Ranked variants of a nanobody against an Aspergillaceae DUF4440 protein

The starting design was a 120-residue nanobody (VHH) that sat against a DUF4440 domain-containing protein from Aspergillaceae, using mainly CDR2 and CDR3 to cover a patch of strands, loops and a little helix. All structures and binding outcomes here were computed, and none was measured.

Target sequence: MDPAEIKACERKTWDALCKSGSSLIPLLAEDSIMLFPGGMTLSKHSTPSLESVLTSEMFVPWQKYTISEDEVRFLDSQATSALITYRVVAERPGEENPIVFQALCSSTWRKSNQPQRDSGQWEMVSHQQTPI

Starting design: EVQLVESGGGLVQPGRSLTLSCAASGFTVSKYYMGWYRQAPGKQRELVAAIAGDLDFNIDSVRGRFTISRDNAKNSIYLQMNSLRPEDTALYYCARAFFLSFQTHAVKYWGQGTQVTVSS

Numbering runs sequentially along each chain and follows no antibody scheme. The binder's L55, F57, L100 and F102 covered a largely hydrophobic surface formed by target F36, M40, P48, S52 and V53, while binder Y33 and A52 leaned on target M58. Binder F99 lay against target V53, F59 and R92, binder F98 against target I99, and binder Q103 against target F101 and P131. The binder's R96, K108 and Y109 made polar contacts with the target's acidic E95 and E96.

The first design, S101Q/Q103D in CDR3, was computed against the start and came out strongly positive for binding. Binder S101 had only grazed target R92 and F101, whereas the longer glutamine hydrogen-bonded to the arginine and rested on the ring. Binder D103 kept the contact with target P131 and traded target F101 for P37. The better reach and fit probably outweighed the lost salt bridge from binder K108 to target E96, though neither substitution could be credited alone. This became the current lead.

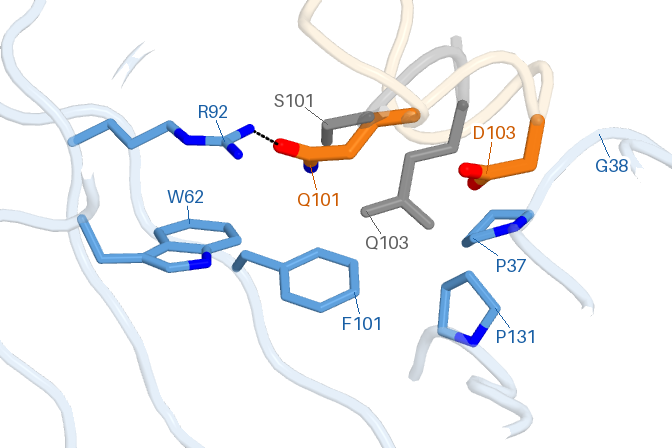
S101Q/Q103D beside target P37, R92, F101 and P131, with old side chains in gray, new ones in orange and target residues in blue. The close-ups each come from a single predicted structure, whose polar contacts are dashed; the text counts only contacts that most of the models share.

Swapped into the current lead, N58Y/F99Q boosted predicted binding. In CDR2, binder N58 had made no lasting contact, and the tyrosine merely brushed target M40. In CDR3, Q99 gave up the phenylalanine's contact with target V53, kept those with F59 and R92, and added a hydrogen bond to the backbone of target V60. An amide can satisfy a loop's exposed backbone as a phenyl ring cannot, which may explain the gain, although the pair was not separated. Binder Y33 lost its packing against target M58. Both substitutions were carried forward.

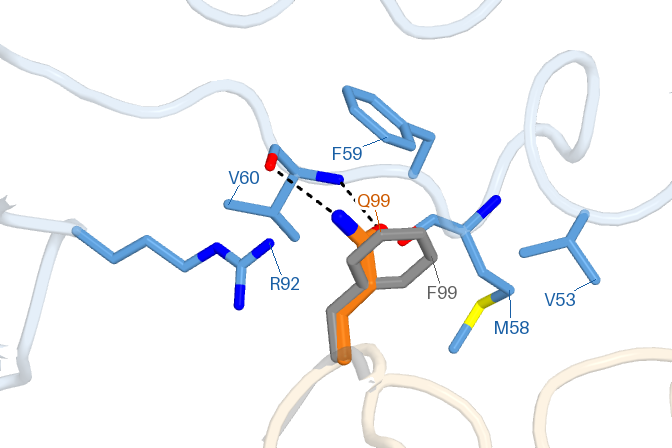
F99Q among target V53, M58, F59, V60 and R92.

The Y32W/L100Y variant was predicted to bind about as well as the current lead. Binder Y32 in CDR1 had skimmed target M58 and E95, and the larger tryptophan lay against E95 and I99. In CDR3, Y100 kept the leucine's contacts with target F36 and V53 and added F59. However, the backbone of binder Q99 lost its hydrogen bond to target R92, perhaps cancelling the extra packing. The lead stayed as it was.

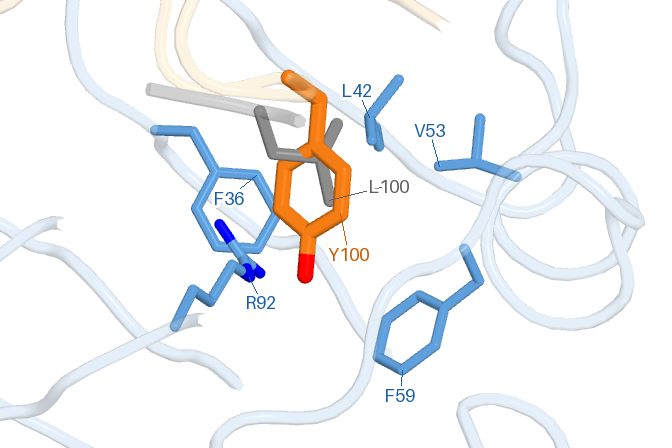
L100Y with target F36, L42, V53, F59 and R92.

K31R/L100F weakened modelled binding. Either residue at binder position 31, in CDR1, hardly reached target M58. Binder F100 held on to target V53 but left F36 for F59. Target R92 lost its hydrogen bonds to binder Q101 and the Q99 backbone, gaining one to the Q99 side chain, and binder Y33 returned to target M58. The rigid ring may have fitted beside target F36 less well than leucine, and neither substitution was kept.

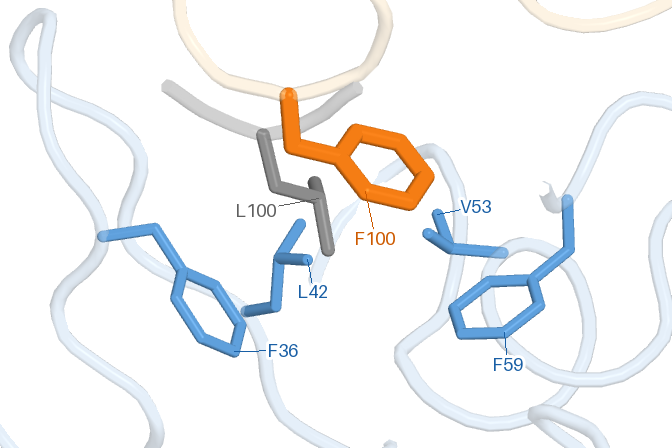
L100F with target F36, L42, V53 and F59.

When F98R/Q99Y was introduced into CDR3, the predicted complex was weaker. Binder R98 rested on target I99 as the phenylalanine had. Binder Y99 stayed against target F59 and R92 and added M58, but its side chain hydrogen-bonded to the backbone of V53 in place of V60. Binder Q101 also lost its bond to target R92. The rearranged hydrogen bonds were a plausible cause, though this design alone could not apportion the loss. It was set aside.

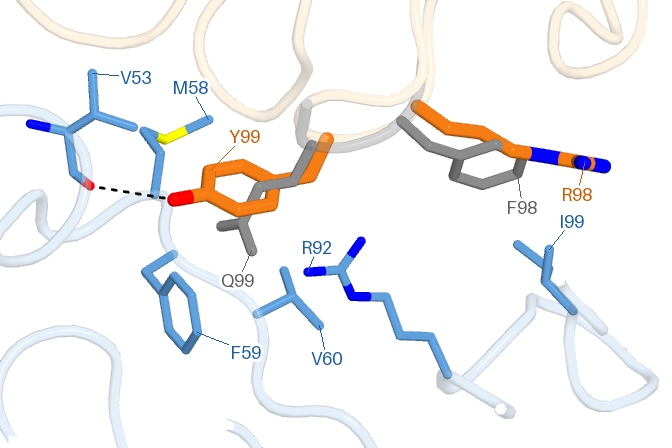
F98R/Q99Y with target V53, F59, V60, R92 and I99.

Computed against the current lead, Q99L alone was negative for binding. The leucine touched target V53 and F59, but the contacts with R92 and the hydrogen bond to the V60 backbone were gone. Leucine is close to glutamine in size, so the result suggested that this binder position benefited from the polar amide more than from hydrophobic bulk. Q99 stayed.

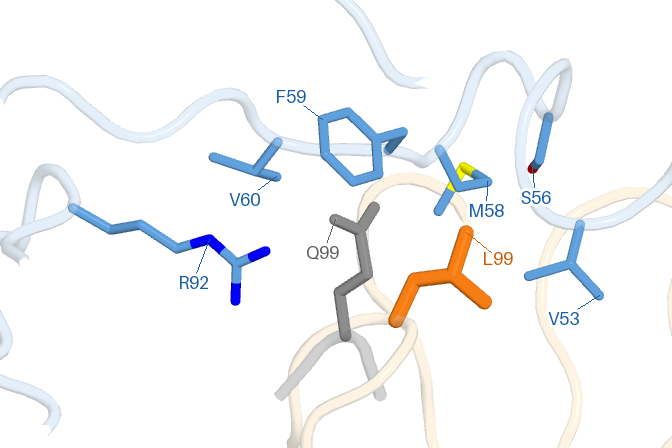
Q99L with target V53, M58, F59, V60 and R92.

Placed in the current lead by itself, F98R boosted predicted binding. The contacts did not explain why: both side chains lay on target I99, while binder A52 left target M58 and both the binder's Q99 backbone and Q101 lost hydrogen bonds to target R92. Arginine can pack with its aliphatic stem while keeping its charged tip in water, which might suit this spot. The result also pointed to Q99Y as the liability in the earlier pair. The F98R design became the current lead.

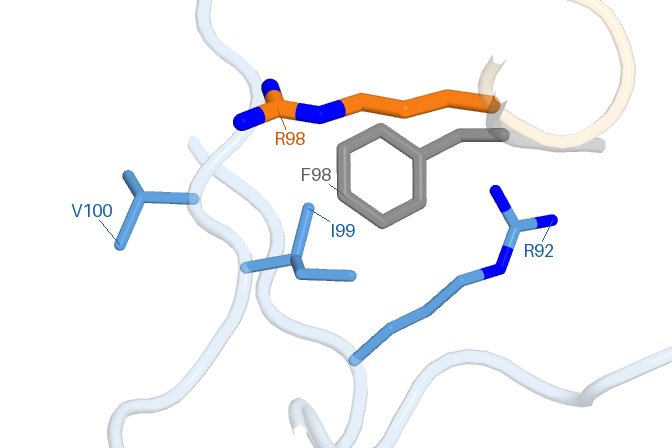
F98R beside target R92, I99 and V100.

The Y33R/L100H variant was expected to bind far less avidly than the current lead. It could not be placed reliably on the target, so there were no new contacts to read. Binder Y33 in CDR1 had only brushed target V53 and M58, while binder L100 had packed against target F36 and V53. Bringing a charge and a polar ring to that greasy surface was probably costly, and the pair was dropped.

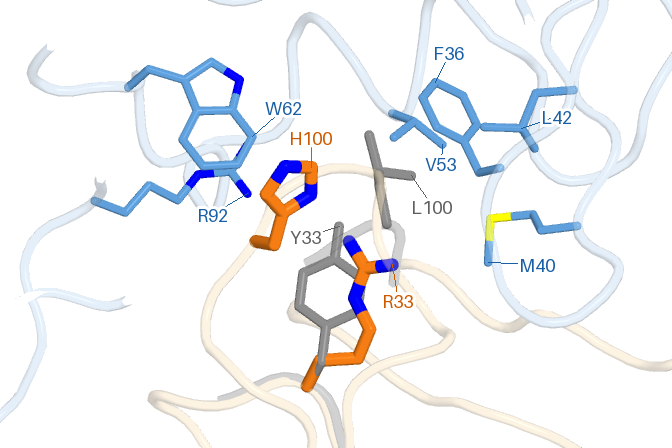
Y33R/L100H laid onto the earlier design's pose, with target F36, M40, V53, W62 and R92.

F57L/Q99G sharply weakened predicted binding, and the binder's position was again uncertain. In the lead, F57 in CDR2 had spanned target M40, P48 and V53, and binder Q99 had sat among target F59, V60 and R92. Leucine offers less surface than the ring, and glycine removes the amide while loosening the loop, so two anchors may have been undermined together. The lead was unchanged.

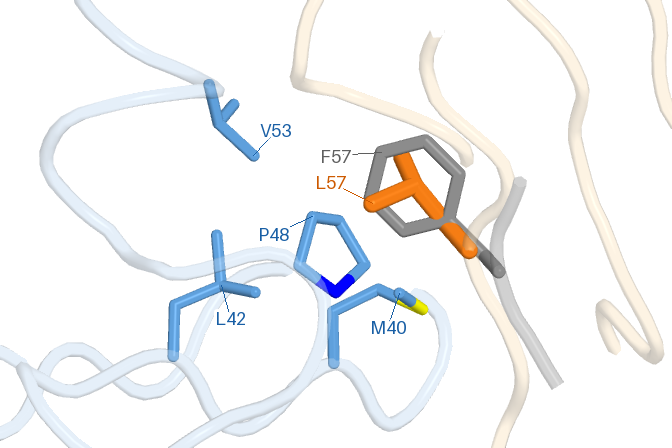
F57L with target M40, L42, P48 and V53.

With F57I/D103E introduced, the modelled complex was much weaker. Binder I57 still reached target M40 and P48 but missed V53. Binder E103, one methylene longer than aspartate, lay on target P131 in place of P37, and binder Q101 lost P37 too. New contacts from binder L55 to target S56 and from the binder's Q99 backbone to target R92 did not compensate. Both substitutions preserved general character, so shape and length seemed to matter at one or both sites. Neither was retained.

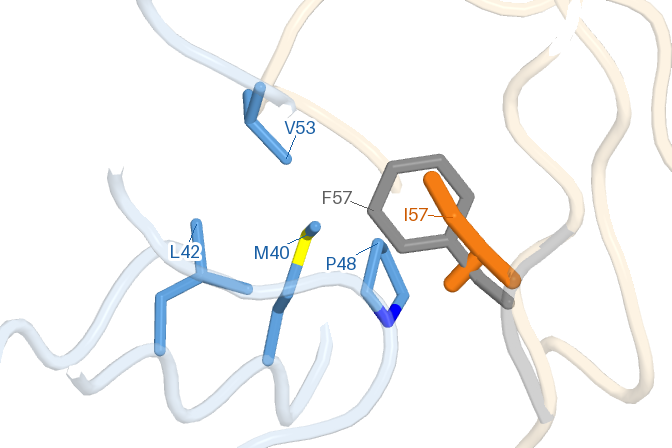
F57I with target M40, L42, P48 and V53.

Q99I/F102Y, computed against the current lead, was negative for binding. Binder I99 touched target V60, R92 and I99 but lost F59 and the hydrogen bond to V60. Binder F102, also in CDR3, had rested on target M40 and made a backbone-to-backbone hydrogen bond with P37; the tyrosine instead lay against target P37, G38 and P131. The whole binder shifted, gaining contacts at target M58 and G94 while its Y32, R98 and L100 lost target E95, I99 and F36, respectively. That displacement probably contributed, and the lead stood.

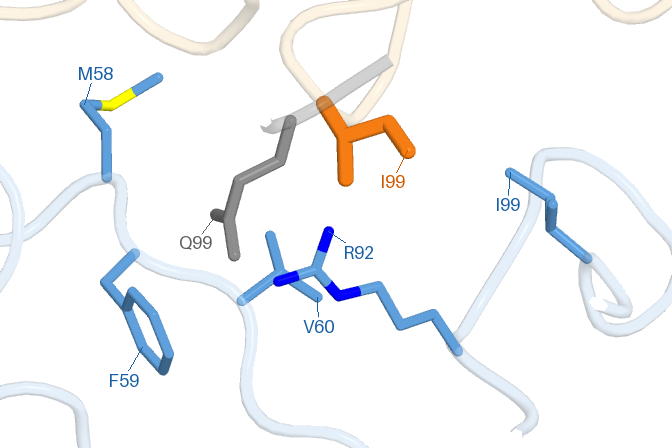
Q99I with target M58, F59, V60, R92 and I99.

Swapped into the current lead, R96N/Q99K severely impaired predicted binding, leaving no trustworthy picture of the complex. Binder R96 in CDR3 had formed a salt bridge with target E95, which a short, neutral asparagine cannot reproduce. Lysine at binder position 99 would replace the amide that bonded to target V60 with a positive charge near target R92. Either could have done the damage, and both were discarded.

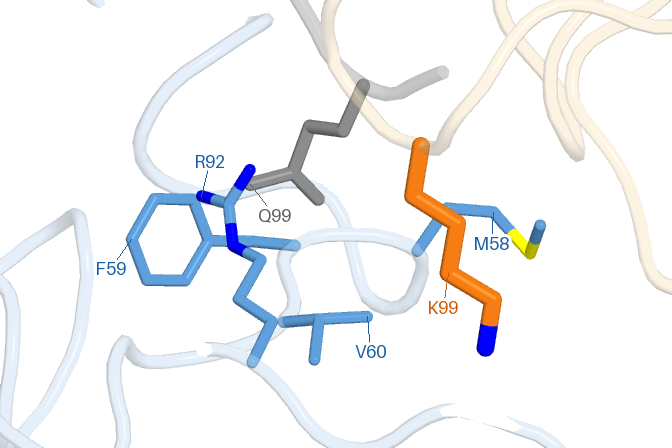
Q99K with target M58, F59, V60 and R92.

The D103L variant was predicted to bind far less avidly than the current lead. Like glutamate before it, the leucine sat on target P131 in place of P37. Binder F102 lost its backbone hydrogen bond with target P37, and binder Y32 its bond to target E95, despite added packing on target M58 and W62. This single substitution showed that the position mattered in its own right, perhaps because the short, polar aspartate let CDR3 settle against the target's P37 loop. D103 stayed.

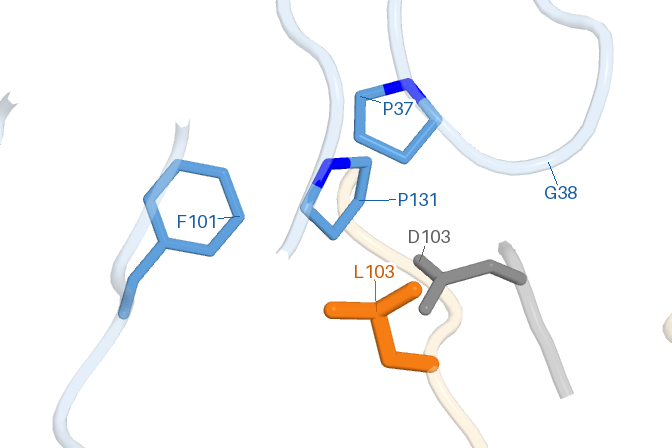
D103L with target P37, G38, F101 and P131.

F57P/L100W greatly weakened computed binding. Binder P57 only grazed target T47 and P48, and binder W100 left target F36 to occupy M40, P48 and V53, the surface binder F57 had covered. The binder shifted, with its Y33 and D56 gaining contacts at target M58 and T47. Meanwhile its Y32 and framework R63 lost hydrogen bonds to target E95 and the T47 backbone, and its R98 left target I99. A large ring supplied from another loop apparently could not stand in for the original arrangement, and the pair was rejected.

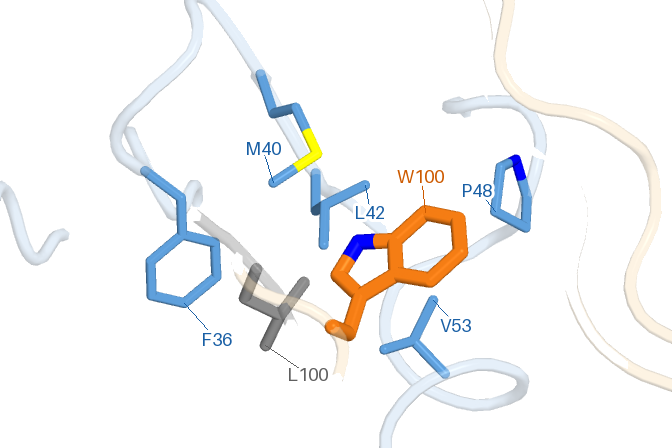
L100W with target F36, M40, L42, P48 and V53.

When F57L/Q101G was introduced, the predicted complex was much weaker and had no dependable geometry. Glycine removed the binder side chain that had lain on target P37 and F101, and leucine replaced the ring over target M40, P48 and V53. Every design that replaced binder F57 fared far worse, which suggested that the ring mattered, although each carried a second substitution. The lead was kept.

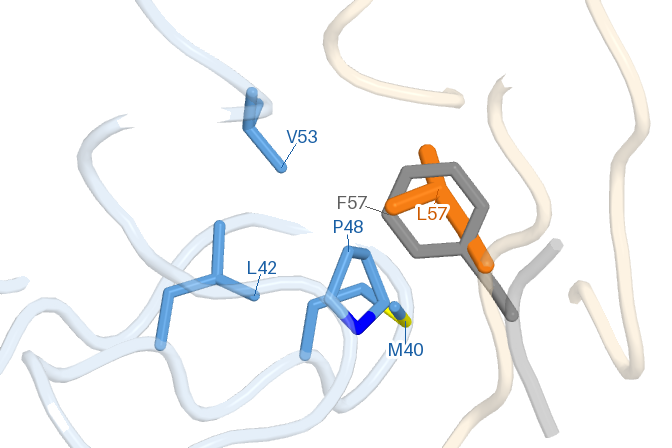
F57L beside target M40, L42, P48 and V53.

The best design overall carried N58Y/F98R/F99Q/S101Q/Q103D. It was predicted to bind far better than the start, and its interface was modelled with confidence.

Final design: EVQLVESGGGLVQPGRSLTLSCAASGFTVSKYYMGWYRQAPGKQRELVAAIAGDLDFYIDSVRGRFTISRDNAKNSIYLQMNSLRPEDTALYYCARARQLQFDTHAVKYWGQGTQVTVSS

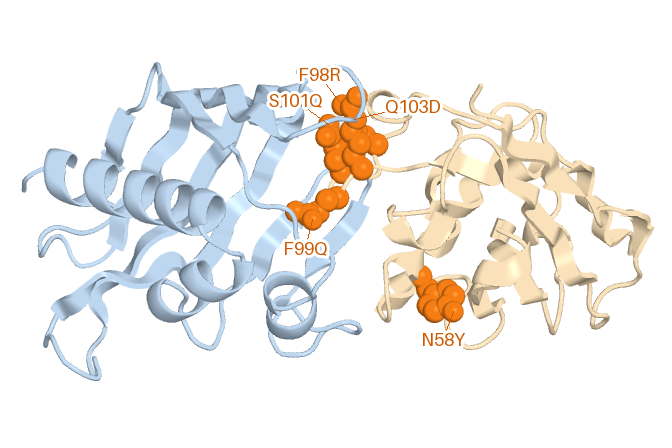
The whole final complex, with the target in pale blue, the binder in pale orange and side chains that differ from the start as orange spheres.

Against this target, the predictions favored well-fitted hydrophobic side chains over target F36, M40, P48 and V53, supplied by binder L55, F57, L100 and F102. Beside them, they favored particular polar residues in CDR3: glutamine at 99 to hydrogen-bond to the target's V60 backbone, glutamine at 101 to reach target P37 and F101, and a short aspartate at 103 against target P37. Arginine was preferred to phenylalanine at binder position 98, over target I99, and the best design also held target E95 through binder R96 and Y32.

The clearest things to avoid, each isolated by a single substitution, were leucine at binder position 99 and especially at 103. With less certainty, since the evidence came from pairs, the predictions also disfavored other replacements for the binder's Q99, shrinking its F57 or Q101, lengthening D103 and removing the charge of R96. No design with a ring in place of binder L100 improved predicted binding.